Q: What surface does this minibinder cover on its target, an RNA 2',3'-cyclic phosphodiesterase from Bacillaceae?

The target sequence is MGIHYFLAVRIPVRQSEAIHHFIRGKDRLSFKRWVHPLDYHITLAFLGEPPEDSHLIHLMGALADKIEGKFPPFSLEFESIHTFGHQDSPRILWLGVQASDALADLREQIYSQCIKNGFKLDSKPFVPHITLARKWDSKAPYTGVQAGDGLKIPPFEAASFELLQTHPERTPKYETVRSFQLMKAGSK

The starting binder is MSKEEEFVELYKEMKESGSIDKEELREFAKENLPAEFPYLAYLLEVYEEDEDVIDDFYWYLMEGL

This is the structural model for those sequences.
């Protein structure tokens, strides 16, 4: 079994608990795989298994040198719940975030460092999202989530991004290997 | 035809035949989709069922999610 890594913004516990409470309070949601609320995140770059250990070490050094302590923190606002896949039997249940130039810029800088350090990343447009569940698992059709009526989750400040390691046999399954702090208040 | 489209066609043929060859799809992606292959490799580790692996990878290729 390989060791897989990714870079992400974790969702703070307060927001994760609110999201989880809202979604699990819906009686008709039946998904085969649910993301644990402590694992909610916005993926910035999926690294997979590094070609060699040195690639990850060099990437961490580059992120610390080029981005950590230099990129200003920014606010993220949640948007609405979406599905992807077939309408009656969705493959993915996910929560969107409001458009953020800061998030897109942070991701672009991180993406550039990953490429420079020998990681291969796809070139598809960045679609920031929080996966909540995968694979609809009922004979009854999916009928939607009325997100607009009850989903009010306060925005949060993104003040760090994380290098996460996957542990498929655990719940929650993501371990923070390294946290990269953004610019601190009063830092210049 | 893009390599992503070739992968999708290969998967559809396997699904229609009733037999998913996960190793053949893995080898195709490793050779032809090097930027996307790390995610497929991850899915192969976390899912027991071949259809779940390939369905999630198919939708990842199509939508980037």
């Amino acid at each position: 079994m390989g060791i897989h890594y990714f870079l992400a913004v974790r969702i703070p516990v307060r927001q994760s608990e609110a999201i989880h409470h809202f979604i699990r309070g819906k009686d008709r949601l039946s998904f085969k795989r649910w993301v644990h609320p402590l694992d909610y995140h916005i993926t910035l770059a999926f690294l997979g298994e590094p070609p060699e250990d040195s690639h990850l070490i060099h990437l961490m050094g580059a992120l610390a040198d080029k981005i950590e302590g230099k990129f200003p923190p920014f606010s993220l606002e949640f948007e609405s719940i979406h599905t992807f896949g077939h309408q009656d039997s969705p493959r993915i249940l996910w929560l969107g975030v409001q458009a953020s130039d800061a998030l897109a810029d942070l991701r672009e800088q991180i993406y550039s460092q990953c490429i420079k350090n020998g990681f291969k990343l796809d070139s598809k447009p960045f679609v920031p999202h929080i996966t909540l569940a995968r694979k609809w698992d009922s004979k009854a059709p999916y009928t939607g989530v009325q997100a607009g009526d009850g989903l009010k989750i306060p925005p949060f400040e993104a003040a760090s991004f994380e290098l996460l390691q996957t542990h498929p046999e655990r719940t929650p399954k993501y371990e923070t290997v390294r946290s990269f702090q953004l610019m601190k208040a009063g830092s210049k | 035809m893009s390599k992503e489209e070739e992968f999708v066609e290969l998967y559809k043929e396997m699904k229609e035949s009733g037999s998913i060859d996960k190793e053949e799809l893995r080898e195709f992606a490793k050779e032809n989709l090097p930027a996307e292959f790390p995610y497929l490799a991850y899915l192969l580790e976390v899912y027991e069922e071949d259809e779940d692996v390939i369905d999630d990878f198919y939708w990842y290729l199509m939508e980037g999610l």

A: It covers several strands and their neighboring loops, where aromatic side chains lie among lysines and arginines. The binder meets them mostly with helices 3 and 4, the loop between them and its C-terminal tail. Structures and outcomes alike are computed, with each verdict resting on how a modelled interface scores rather than on an experiment. Each variant is compared with its parent, the best design so far.

Q: What does E45D+L65I do?

A: Binder E45, in helix 3, rests against target M1 and H4 and hydrogen-bonds to the G2 backbone. In the tail, L65 lies on target F84, W94, V127 and H129. The pair gives a large predicted gain and becomes the parent. Both positions keep their partners, while D45 adds a hydrogen bond to target H4 and I65 also reaches I92. The shorter acid and the differently branched tail residue may each fit better, but their contributions cannot be separated.

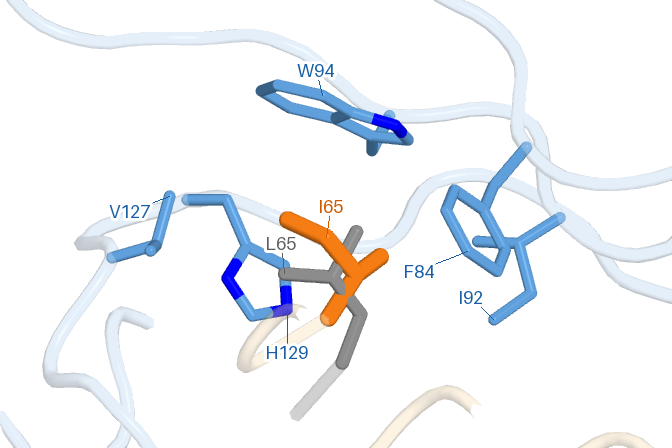
L65I is shown with the old side chain gray, the new one orange, and target F84, I92, W94, V127 and H129 blue. The close-ups each come from a single predicted structure, whose polar contacts are dashed; some don't hold up in repeat predictions, and the text doesn't count them.

Q: What about Y47S+I65L?

A: Binder Y47, in the loop after helix 3, leans on target R33 and R134, and I65 occupies the patch around target F84. This variant is far inferior by the score, and the model cannot place it reliably. Since leucine already fits that patch in the starting design, the missing tyrosine ring is a plausible cause, though it is not isolated here.

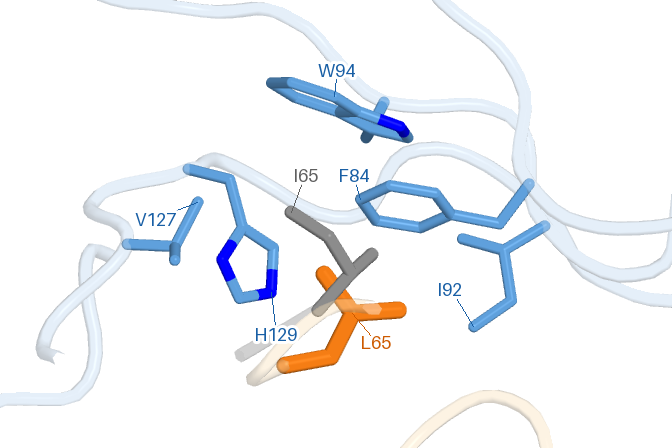
I65L is shown with target F84, I92, W94, V127 and H129.

Q: How does E4K+Y47E fare?

A: In helix 1, binder E4 forms a salt bridge with target K120, hydrogen-bonds to the S123 backbone and touches the like-charged D122. Y47 lies against the two target arginines. The calculation strongly disfavors the pair, and no dependable binding arrangement emerges. An acid near arginines might seem suitable, but it may not make up for a ring, and the charge reversal at position 4 could also be responsible.

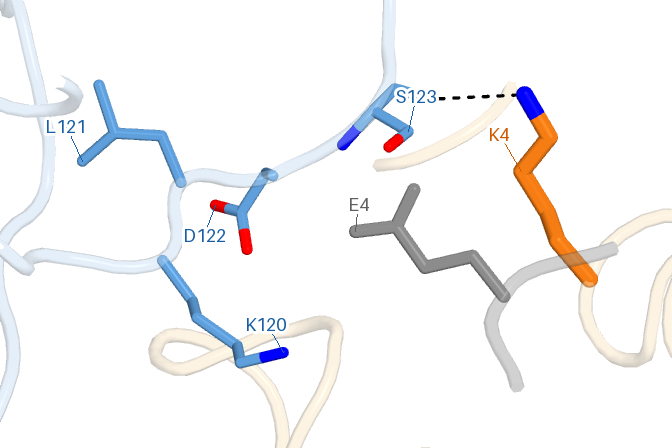
E4K is shown beside target K120, L121, D122 and S123.

Q: And E63W?

A: Binder E63, in helix 4, touches target F84. Predicted binding is essentially unchanged, so the parent stays. Tryptophan touches the same residue and finds no new partner, suggesting that extra aromatic surface has little to offer here.

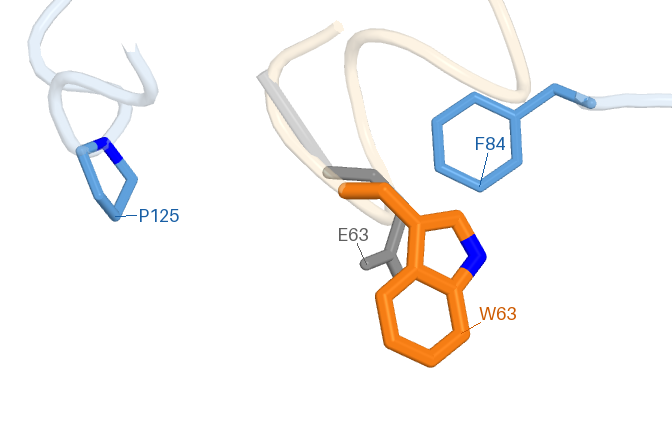
E63W is shown near target F84 and P125.

Q: What happens with L43P+I65V?

A: Binder L43, in helix 3, only grazes target R134, while I65 sits on the F84 patch. The result is a large predicted loss, with no trustworthy placement. Proline lacks the backbone hydrogen-bond donor that a helix uses and may distort helix 3, while valine offers the patch less surface. Either could contribute.

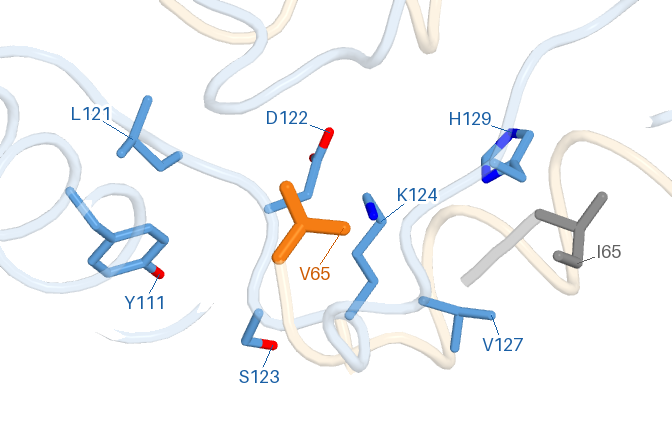
I65V is laid onto the parent's pose, with target Y111, L121, D122, S123, K124, V127 and H129.

Q: What does G64K do?

A: Binder G64, in the tail, makes a backbone hydrogen bond with target K124. Lysine is predicted to impair binding severely, leaving the complex uncertain. The tail may need glycine's backbone freedom, or the added positive charge may be repelled by target K124.

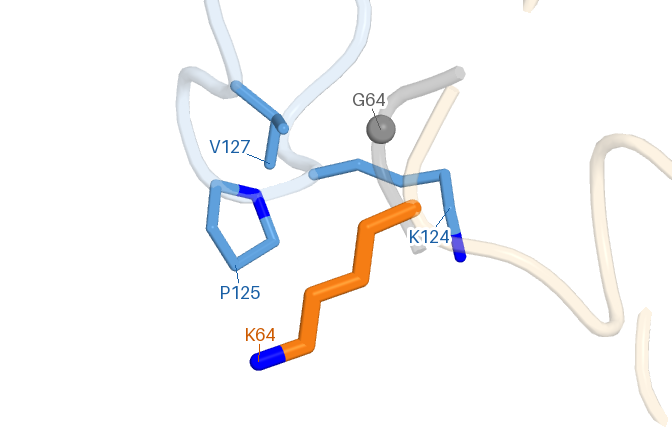
G64K is shown with target K124, P125 and V127.

Q: How does Y60N+E63M compare?

A: In helix 4, binder Y60 lies against target D122 and K124 and hydrogen-bonds to D122, while E63 touches target F84. Predicted binding is reduced. M63 still meets F84, but N60 only brushes K124, and the binder shifts, losing contacts that include its P38 against target F46. Losing the tyrosine seems the likelier cause, given that position 63 tolerates tryptophan, but the replacements come together.

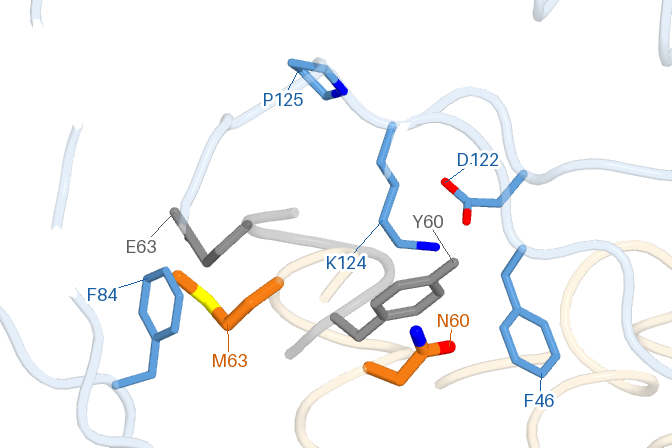
Y60N+E63M is shown with target F46, F84, D122, K124 and P125.

Q: What about D50E?

A: Binder D50, in the loop between helices 3 and 4, forms salt bridges with target R33, R91 and K135. The variant is inferior by the score. Glutamate keeps only the bridge to R33, and binder Y42 loses its hydrogen bond to target Y174. The charge is the same, so the extra length probably carries the carboxylate away from the spot where it can serve the whole basic cluster.

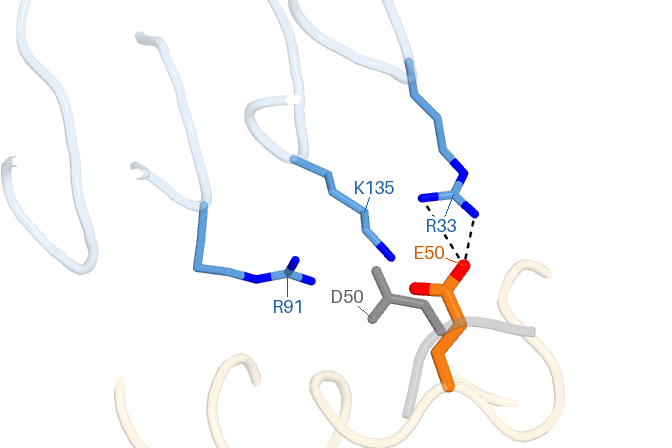
D50E is shown among target R33, R91 and K135.

Q: And Y60D?

A: This replaces the binder tyrosine that contacts target D122 and K124. A large predicted loss follows. D60 makes a salt bridge and a backbone hydrogen bond with K124, but no longer contacts D122, and binder D50 loses its bridges to target R91 and K135. A new charge pair apparently cannot substitute for the reach and packing of the tyrosine.

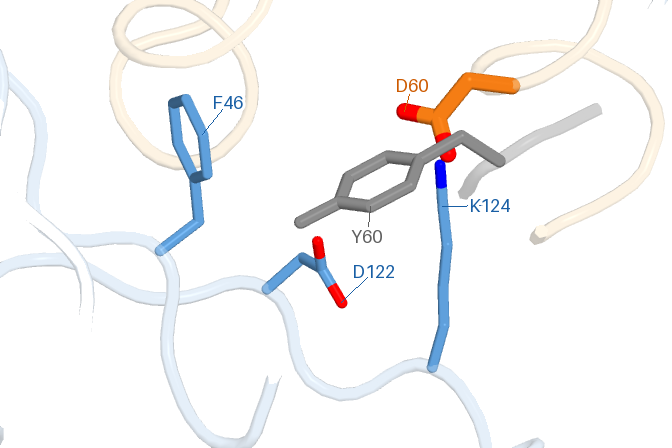
Y60D is shown with target F46, D122 and K124.

Q: What comes of D45G?

A: Binder D45 nestles against target M1 and H4, hydrogen-bonding to H4 and the G2 backbone. Glycine is strongly disfavored by the calculation. Only a glancing contact with M1 remains, and binder D50 again parts from target R91 and K135. The lost hydrogen bonds probably matter, and glycine may also loosen helix 3.

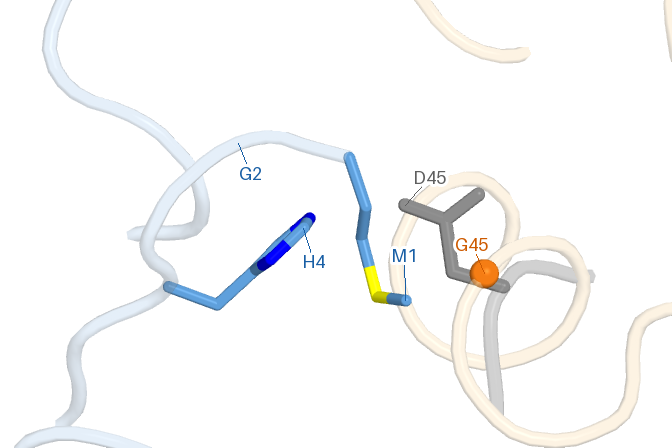
D45G is shown beside target M1, G2 and H4.

Q: How does E4S fare?

A: Binder E4 reaches the target loop at K120, D122 and S123. Predicted binding is sharply reduced. Serine holds no lasting contact with the target, and new contacts elsewhere, such as binder W59 against target H86, do not compensate. In this parent, the long acidic side chain may help tether helix 1 to that loop.

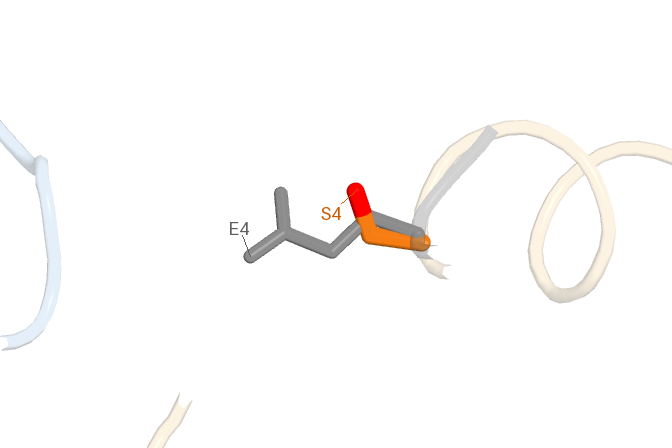
E4S is shown with the old binder laid onto the new pose and no target residue near enough to draw.

Q: What does Y42N do?

A: Binder Y42, in helix 3, lies across target strand residues H4, F46 and T166 and hydrogen-bonds to Y174. By the score, the variant is far inferior, and its position on the target is unresolved. A small polar amide probably cannot cover the surface that the ring does.

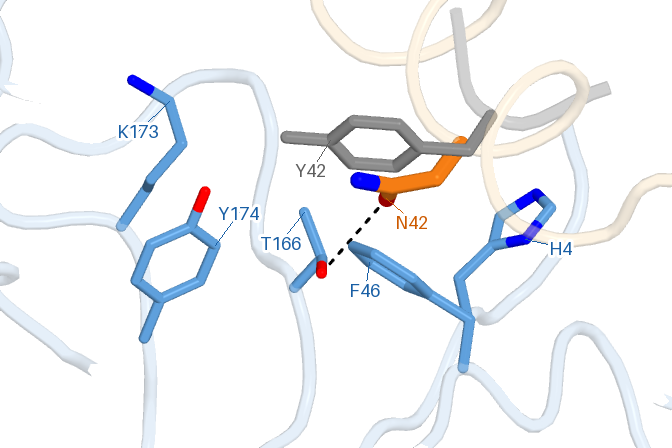
Y42N is shown with target H4, F46, T166, K173 and Y174.

Q: What about D45K+L61E?

A: Binder D45 engages target M1, G2 and H4, while L61, in helix 4, rests on target D122. The pair is predicted to impair binding greatly, and no reliable complex results. Lysine cannot accept hydrogen bonds as aspartate does, and E61 would put an acid beside an acid, so either replacement could be at fault.

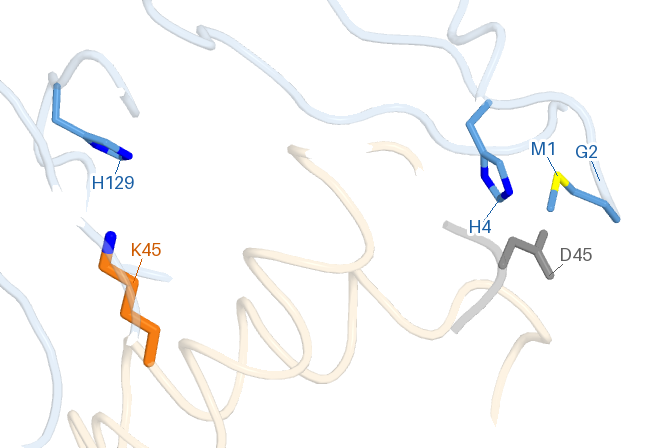
D45K is laid onto the parent's pose, with target M1, G2, H4 and H129.

Q: And Y42W?

A: This replaces the binder tyrosine that covers target H4, F46 and T166 and hydrogen-bonds to Y174. Predicted binding is improved, and the variant becomes the parent. W42 keeps that packing, extends it to target R134 and Y174, and hydrogen-bonds to T166 instead. Elsewhere, binder P34 now meets target K120, and binder A35 meets L121 and D122, although Y60 loses its packing against D122. The larger ring system likely fills this broad site more completely while still supplying a hydrogen-bond donor.

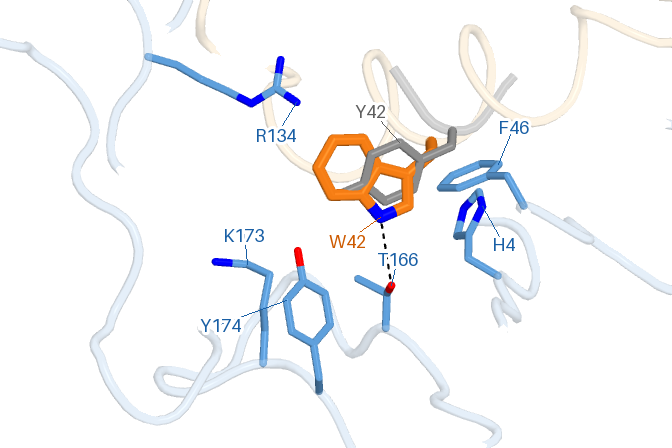
Y42W is shown with target H4, F46, R134, T166, K173 and Y174.

Q: What happens with Y47D?

A: In this parent, binder Y47 still leans on target R33 and R134. The replacement brings a large predicted loss. Aspartate finds no stable partner, and the contacts that binder P34 and A35 have just gained disappear, even as binder D52 and D55 add salt bridges. These arginines seem to suit a flat ring lying against them better than a short acid at this position.

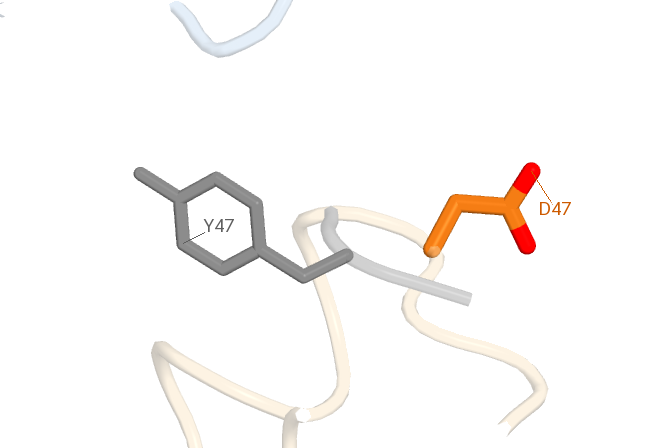
Y47D is shown with the old binder laid onto the new pose and no target residue within drawing range.

Q: How does Y47T compare?

A: The same binder tyrosine, against target R33 and R134, now gives way to a small neutral residue. The calculation strongly disfavors it. Threonine makes no persistent target contact, and binder P34 and A35 again lose their hold. This points to the missing ring, more than to added charge, as the shared problem.

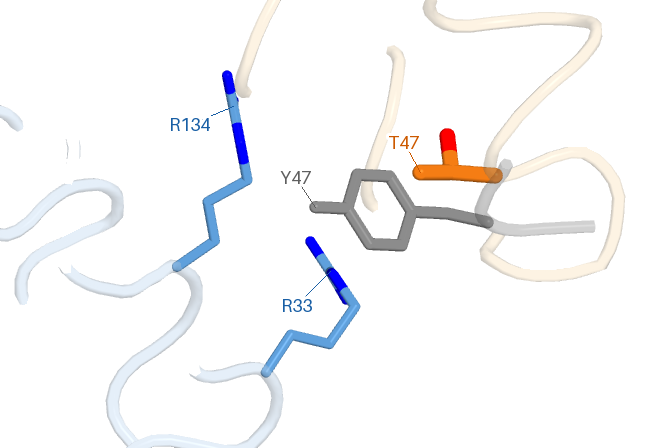
Y47T is shown beside target R33 and R134.

Q: What does W42L+I65F do?

A: Binder W42 spans target H4, F46, R134, T166 and Y174, while I65 now touches target F84, V127 and H129. Predicted binding is greatly reduced, with no convincing placement. Leucine gives up aromatic surface and a hydrogen bond, and phenylalanine may crowd the tail's site, but the pair does not reveal which matters more.

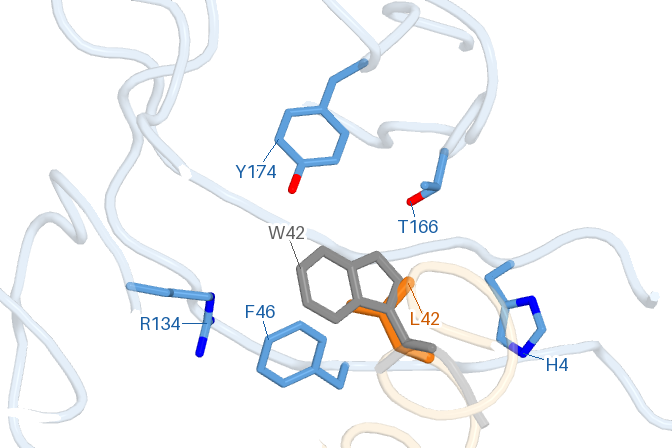
W42L is shown with target H4, F46, R134, T166 and Y174.

Q: Which design is best overall?

A: The one carrying Y42W+E45D+L65I. It is far superior to the start by the score, and its interface is predicted with confidence.

Its sequence is MSKEEEFVELYKEMKESGSIDKEELREFAKENLPAEFPYLAWLLDVYEEDEDVIDDFYWYLMEGI

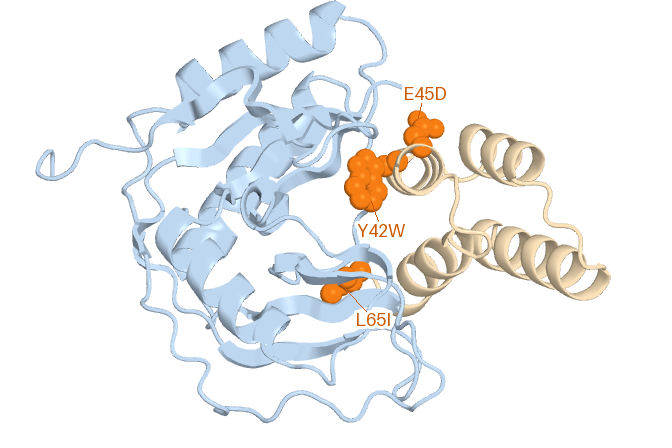
The whole final complex shows the target pale blue, the binder pale orange, and side chains that differ from the start as orange spheres.

Q: What does this target want from a binder?

A: The predictions favor a large aromatic at binder position 42, with tryptophan ahead of tyrosine over target H4 and F46. They also favor keeping binder Y47 against target R33 and R134, and binder Y60 at target D122 and K124. Short acids suit two places: binder D45 beside target G2 and H4, and binder D50 at target R91 and K135, where binder D52 and D56 help engage the basic cluster.

In the binder's tail, the predictions favor G64 followed by a hydrophobic residue on the target's F84 patch, though the advantage of I65 is seen only together with D45. Binder E4 is worth keeping too, since serine is costly in an earlier parent, although the final model's contacts do not show why.

The calculation argues against trading the interface rings for small polar residues, even acids facing positive charges, and against lengthening D50 or removing the D45 side chain. Proline in helix 3 and charge reversals at positions 4 and 45 are suspect, but appear only in paired replacements. Added bulk seems useful where it reaches more of the target, as at position 42, and brings no predicted gain at position 63.